Q: A tyrosine on the target, ringed by heavy-chain side chains, stands out in this site. The target is ArsD, the arsenical resistance operon repressor from Trichococcus, and the binder is an antibody Fv.

Target sequence: MDIEYYVFDKTNAQSEKVEVAIEIMRSLSMYKDLFKDSNNYFLYSLKHSQKEFKENKDVWNLIETHGMDILPVVCIDKKIYKTKDVLSVEEMGALTNSAISYQIDDTSS

Starting design: VH: QVQLVQSGAEVKKPGASVKVSCKASGYTGILYVDHWVRQAPGQGLEWMGYIYPLNGTTKYNEKFRGKATMTSDTSASTAYMELSSLRSDDTAVYYCARRVLLRGTMDYWGQGTTVTVSS VL: DIVMTQSPSTLSASVGDRVTITCKASQDIEEYLAWYQQKPGKAPKLLISDATRLRSGVPSRFSGSGSGTEFTLTISSLQPDDFATYFCQQRDLPPLTFGQGTKLEIK

This is the structural model for those sequences.
């Protein structure tokens, strides 16, 4: 399946949750064969991916009518799945059928 | 804290092989990728490839395919890189570097292993 | 392969100076650029990832900017510890190529 994230900015993330989600998507894209799945992962930002934003009429219409606060938007197989949110680690794991357990920093040690 | 300790310097003759080790300590997670980077004397840095130790998946810079072989032993927390058919232009410092995935904006580097190939 | 070109190759500066090092990519790499500092006989140290993200423990006088094909590392007020060689690396598409380096020397 195609999993697409439409975000405002990849380097000045809207929240810590969005920042973590961006790092997950980048790892999946860079290390494509790591998880041995057939999914495709796309990360689009307004600054670099204006073409992709405008080519997705559903996403672009949401931006034009609701403003930038609609971001982030998650699309699965070209259909809007979430607005104003990203996939949780649990959702990502279930959708990708992967052993993506989020690493919890061991701050108690 | 994460530490990467590499094996000691090697002096080899052309045609020999060498296996560099990189032992990690201080990180107990499973989501990391080990990169190998070389630096010839007085030169810049050159990316050689990476290995995902959990399942052995590798990606090589095509320049080093057939020259370098990356492996790992997760029970020993050690990554390996073997260089075959050594030539004098393989003389360099070889670094391992670990990137922790999913929260892995941190890179940890080994101290480097000097391999000298004298003709 | 994506070619990373740094400028200048050597930069002479004094303590307290503001310096700027530039890195140019042969194709659009978005924000997927890292900056490293390397001192003689030592492994490289990651300063900045994703073009602008300052790494934990790196002094705030270091900053990164840019996206696409042109990137800049800035040191706002040089300290003695900052005299080193600096490398950029693209992290968009393997092979993950480095720039040729910029040696920052005391004037």
């Amino acid at each position: 399946m195609d999993i697409e994230y439409y975000v405002f900015d990849k380097t000045n993330a809207q929240s810590e949750k969005v920042e973590v989600a961006i790092e997950i998507m980048r790892s999946l894209s860079m290390y494509k064969d790591l998880f041995k799945d057939s999914n495709n992962y796309f990360l689009y930002s307004l600054k670099h991916s204006q073409k992709e934003f405008k080519e997705n009429k559903d996403v672009w219409n949401l931006i034009e009518t609701h403003g930038m606060d609609i971001l982030p938007v998650v699309c699965i197989d070209k259909k809007i799945y979430k607005t104003k949110d990203v996939l949780s680690v649990e959702e990502m794991g279930a959708l990708t059928n992967s052993a993506i357990s989020y690493q919890i920093d061991d701050t108690s040690s | 804290q994460v530490q990467l300790v590499q094996s000691g310097a090697e002096v080899k003759k052309p045609g020999a092989s060498v296996k560099v080790s990189c032992k990690a300590s201080g990180y107990t997670g499973i989501l990391y990728v080990d990169h190998w980077v070389r630096q010839a004397p007085g030169q810049g840095l050159e990316w050689m490839g990476y290995i995902y130790p959990l399942n052995g998946t590798t990606k090589y810079n095509e320049k080093f395919r057939g020259k370098a072989t990356m492996t790992s032993d997760t029970s020993a927390s050690t990554a390996y890189m073997e260089l075959s058919s050594l030539r004098s232009d393989d003389t360099a410092v070889y670094y391992c570097a670990r990137r922790v995935l999913l929260r892995g904006t941190m890179d940890y580097w080994g101290q480097g292993t000097t391999v000298t190939v004298s003709s | 392969d994506i070619v990373m070109t740094q400028s200048p190759s050597t930069l002479s500066a004094s303590v307290g100076d503001r310096v700027t090092i530039t890195c140019k990519a042969s194709q659009d790499i978005e924000e997927y650029l890292a900056w490293y500092q390397q001192k003689p006989g030592k492994a490289p140290k990651l300063l900045i990832s994703d073009a602008t993200r300052l790494r934990s423990g790196v002094p705030s006088r270091f900053s990164g900017s840019g996206s696409g094909t042109e990137f800049t590392l800035t040191i706002s007020s040089l300290q003695p510890d900052d005299f080193a060689t600096y490398f950029c690396q693209q992290r968009d598409l393997p092979p993950l190529t480095f720039g040729q380096g910029t040696k920052l020397e005391i004037k």

How should I read the comparisons?

A: Every structure and outcome here is computed, and none is measured. Numbering runs sequentially along each chain, with no antibody scheme, and that tyrosine is target Y31. Each variant is built on and compared with the baseline, the best design so far.

Q: What do light-chain T52V and P94F do?

A: The variant ranks higher and becomes the baseline. Light-chain V52 rests against target T11, which threonine only grazed. Light-chain F94 lies against target M30 and Y31, where proline had no lasting contact. Added hydrophobic contact probably helps, though neither replacement is tested alone.

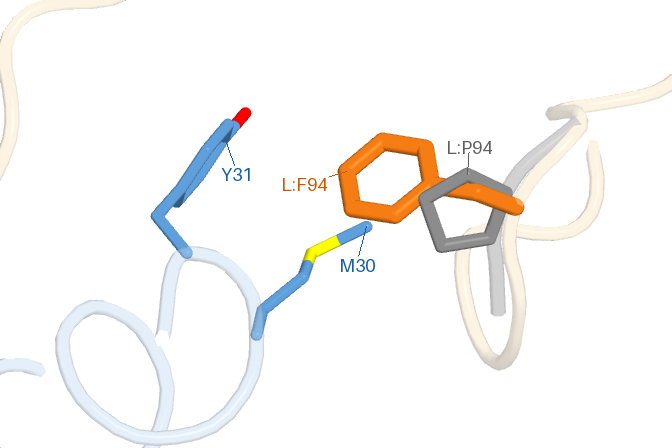
Light-chain P94F beside target M30 and Y31, with the old side chain gray, the new one orange and the target blue. Dashes in these pictures mark polar contacts in a single prediction; the text counts only contacts that most of the models share.

Q: What about heavy-chain V33Y and T57R with light-chain E31T?

A: That comes out far behind, with no reliable predicted pose. In the baseline, heavy-chain V33 touches target Y31, heavy-chain T57 touches target D33, and light-chain E31 hydrogen-bonds to target H48. Crowding around the target tyrosine is one possible cause.

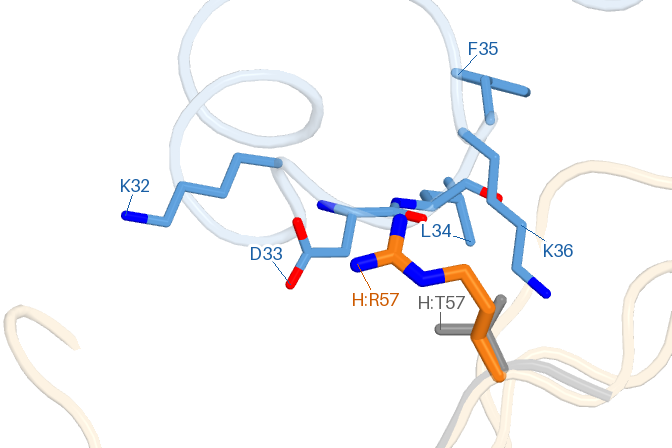
Heavy-chain T57R, laid onto the baseline pose, near target D33 and L34.

Q: And light-chain E30D alone?

A: It ranks lower. Aspartate keeps both the salt bridge to target K10 and the contact with H48, but light-chain D92 loses its backbone hydrogen bond to target R26. The shorter side chain may pull the light chain out of register.

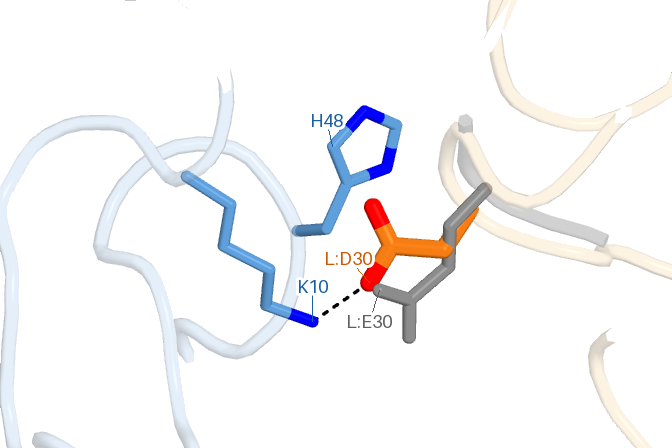
Light-chain E30D beside target K10 and H48.

Q: How does heavy-chain Y50R fare?

A: It falls far behind in the prediction. Heavy-chain Y50 sits against target Y31, and with arginine the binder cannot be placed confidently. A flexible, charged side chain seems a poor partner for that ring.

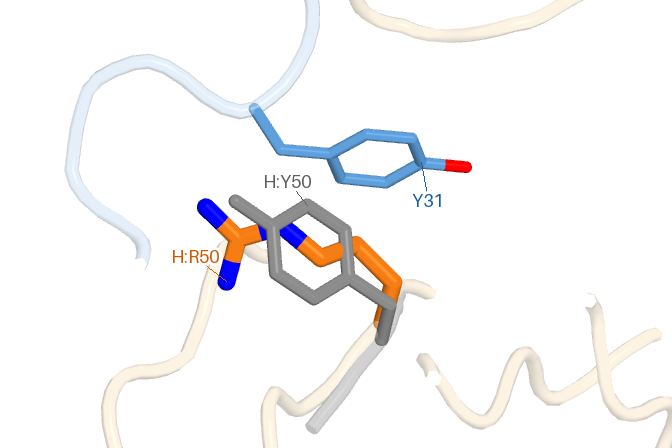
Heavy-chain Y50R, laid onto the baseline pose, near target Y31.

Q: Suppose heavy-chain V33F and L101W come with light-chain D92R?

A: The variant ranks far lower, and its pose is uncertain. Both original heavy-chain residues touch target Y31, where larger rings may not fit. Light-chain D92R also swaps the salt-bridge partner of target R26 for a like charge. Any of these could be responsible.

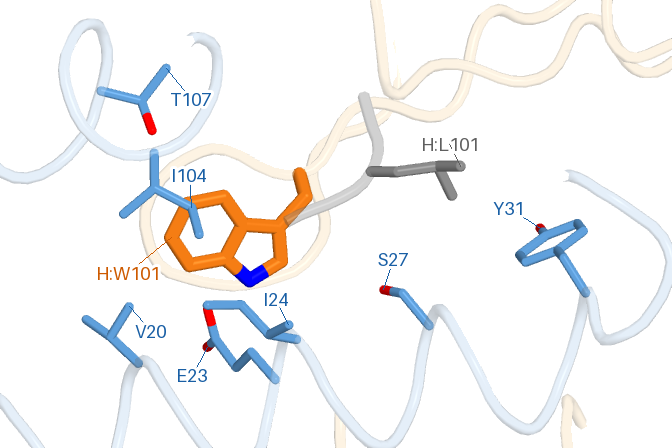
Heavy-chain L101W, laid onto the baseline pose, near target I24, S27 and Y31.

Q: What happens with heavy-chain R103F?

A: It ranks about level, so the baseline stays. Arginine rests on target T107, while phenylalanine only brushes target E23 and I104. The position appears to contribute little in this baseline.

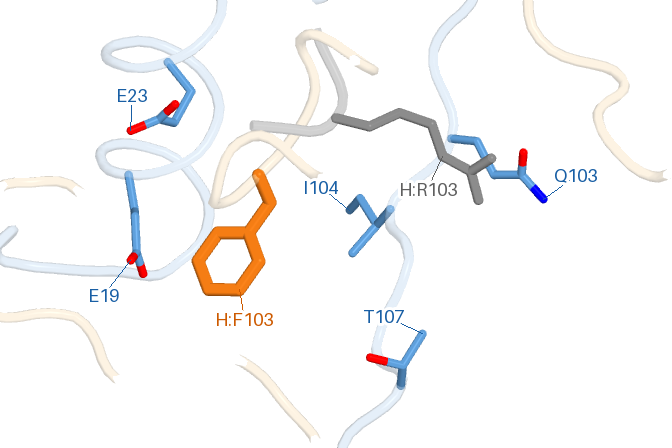
Heavy-chain R103F near target E23, I104 and T107.

Q: And heavy-chain N55S and R99Q with light-chain R53K?

A: These come out ahead and are carried forward. Heavy-chain Q99 keeps arginine's hydrogen bond to target Y31 and also packs against it. Heavy-chain S55 gives up a hydrogen bond to the backbone of target L34, but heavy-chain Y50 and T57 now meet that leucine. Light-chain K53 trades salt bridges with target E19 and E23 for contact with T11. Closer packing may outweigh the losses, which include heavy-chain H35's hold on target Y31.

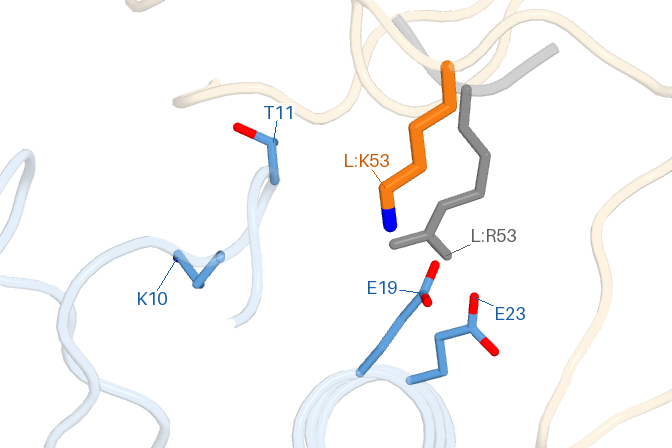
Light-chain R53K near target T11, E19 and E23.

Q: What of heavy-chain R103H with light-chain R91L?

A: The pair ranks lower. In this baseline, heavy-chain R103 touches target V20 and forms a salt bridge with E23, which histidine scarcely reaches. Light-chain L91 loses the backbone hydrogen bond to target R26. Either loss could matter.

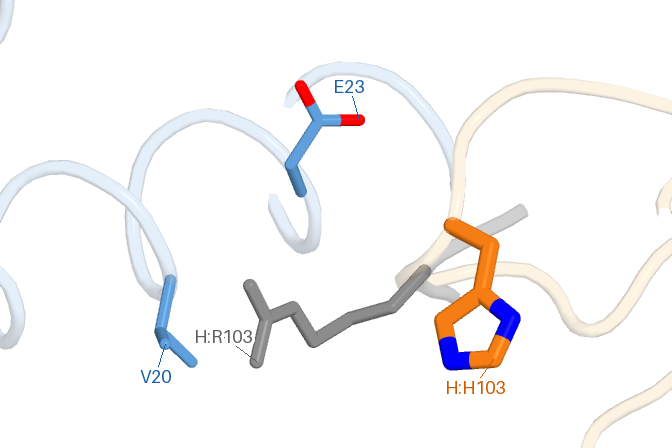
Heavy-chain R103H beside target V20 and E23.

Q: How about heavy-chain G29K with light-chain K53G?

A: The prediction puts it far behind. Heavy-chain position 29 only skims the target either way. Light-chain G53 has no side chain to reach target T11, heavy-chain R103 loses its salt bridge, and light-chain E31 approaches the like-charged target D9. Those changes may add up.

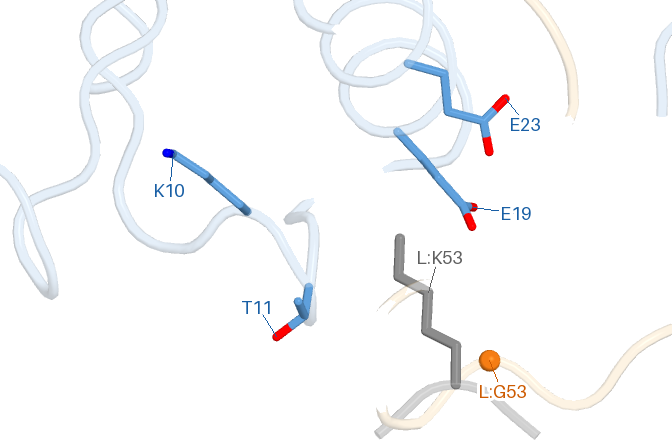
Light-chain K53G near target T11, E19 and E23.

Q: What follows from heavy-chain I30T and Y50L with light-chain E30H?

A: It ranks far lower, and the pose shifts. Heavy-chain T30 gains hydrogen bonds to target A99 and S101, and heavy-chain L50 still touches target Y31 and L34. Light-chain H30, however, loses the salt bridge to target K10 and the contact with H48. New hydrogen bonds do not guarantee a better design.

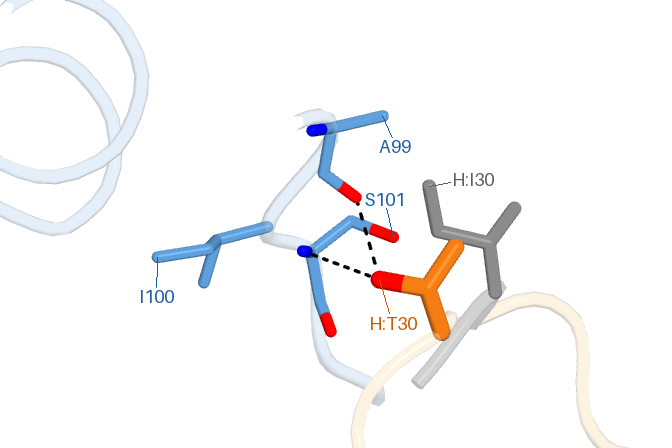
Heavy-chain I30T near target A99, I100 and S101, with the old binder laid onto the new pose.

Q: And heavy-chain Y50R together with light-chain Y32Q?

A: This comes out far behind, without a dependable pose. It removes the heavy-chain ring against target Y31 and L34, and the light-chain ring that lies on target R26 and hydrogen-bonds to K10. Given its result alone, heavy-chain Y50R may be explanation enough.

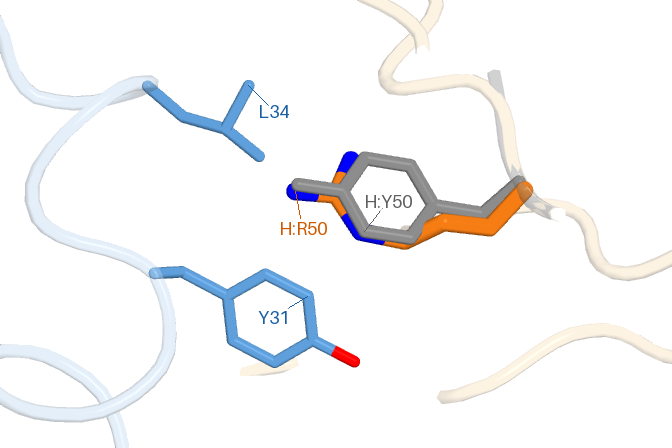
Heavy-chain Y50R, laid onto the baseline pose, near target Y31 and L34.

Q: What about V33Y, Q99Y and V100D, all heavy-chain?

A: They rank far lower, in a shifted pose. Heavy-chain Y33 reaches target L34 as well as Y31, but heavy-chain Y99 hydrogen-bonds to target E23 instead of Y31, and heavy-chain D100 makes no stable contact. The added rings may displace the binder from the target tyrosine.

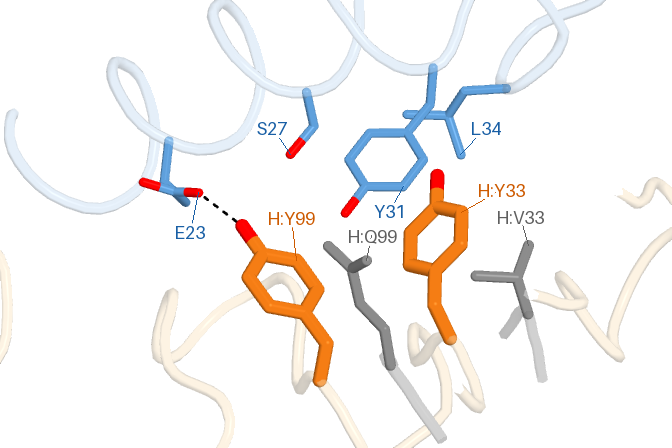
Heavy-chain V33Y and Q99Y near target E23, Y31 and L34.

Q: How do heavy-chain L101N and R103A compare?

A: They land far behind, and the pose moves. Heavy-chain N101 leaves target Y31 to hydrogen-bond with target Y102. Heavy-chain A103 touches target E23 but cannot form arginine's salt bridge. Losing hydrophobic contact and charge pairing together is a plausible cause.

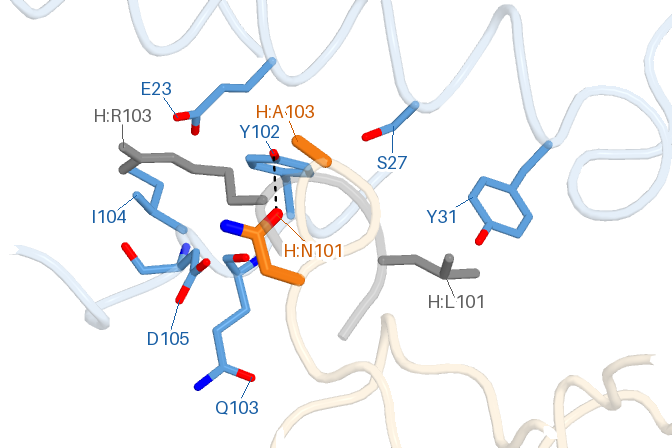
Heavy-chain L101N and R103A near target E23, Y31 and Y102.

Q: And heavy-chain V100N alone?

A: It ranks higher and becomes the baseline. Valine only grazes target T107 and asparagine has no lasting contact, so direct contacts do not explain the gain. The loop may settle differently: heavy-chain L101 takes over a backbone hydrogen bond to target S27, heavy-chain L102 meets target V20, and heavy-chain R103 pairs with target E16.

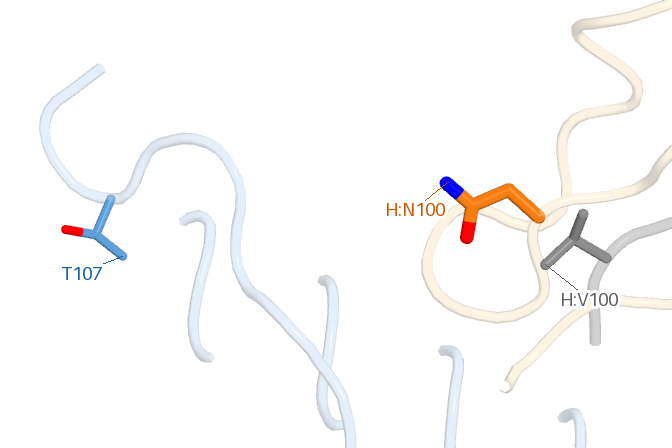
Heavy-chain V100N near target T107.

Q: What do heavy-chain Y52F and L101F do?

A: The variant comes out behind. Heavy-chain F52 keeps target L34 and adds F35, while heavy-chain F101 spreads over target I24, S27, L28 and L34 but leaves Y31. Heavy-chain R103 also loses its salt bridge to target E16. Those losses may outweigh the broader packing.

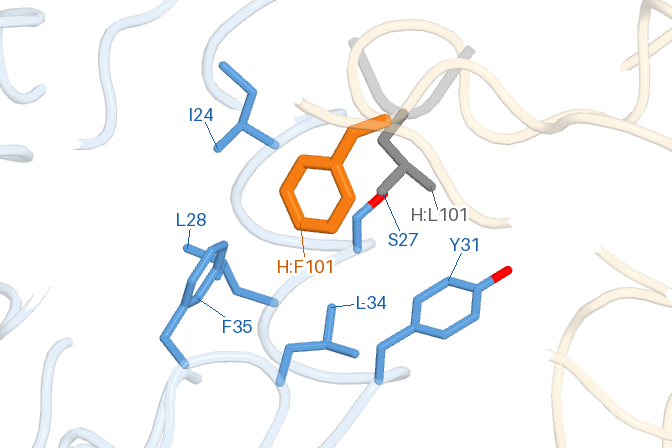
Heavy-chain L101F among target I24, S27, L28, Y31 and L34.

Q: Which design is best overall?

A: The one with heavy-chain N55S, R99Q and V100N and light-chain T52V, R53K and P94F. It ranks far higher than the start, and its interface is confidently predicted.

Final design: VH: QVQLVQSGAEVKKPGASVKVSCKASGYTGILYVDHWVRQAPGQGLEWMGYIYPLSGTTKYNEKFRGKATMTSDTSASTAYMELSSLRSDDTAVYYCARQNLLRGTMDYWGQGTTVTVSS VL: DIVMTQSPSTLSASVGDRVTITCKASQDIEEYLAWYQQKPGKAPKLLISDAVKLRSGVPSRFSGSGSGTEFTLTISSLQPDDFATYFCQQRDLFPLTFGQGTKLEIK

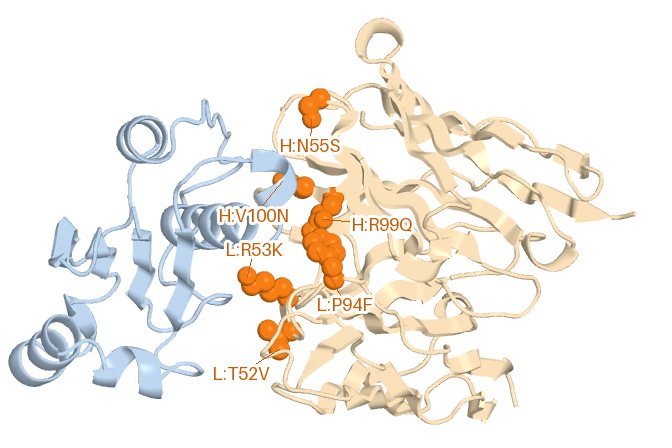
The final complex, with the target pale blue, the binder pale orange and side chains that differ from the start as orange spheres.

Q: What does this target want from a binder?

A: The predictions favor a snug, uncharged surround for target Y31: aliphatic heavy-chain V33 and L101, aromatic heavy-chain Y50 and light-chain F94, and a hydrogen bond from heavy-chain Q99. Nearby, heavy-chain Y52 and T57 cover target L34, and hydrophobic heavy-chain L102 covers target V20 and I24.

Around that core, they favor matched charges. Acidic light-chain E30, E31 and D92 meet target K10, K47 and R26, respectively. Basic light-chain K53 and R91 meet target E19 and E23, and heavy-chain R103 meets target E16.

The clearest things to avoid are arginine at heavy-chain 50 and a shorter acid at light-chain 30. Large rings at heavy-chain 33, 99 or 101 and a reversed charge at light-chain 92 also look unfavorable, though they appear only alongside other replacements.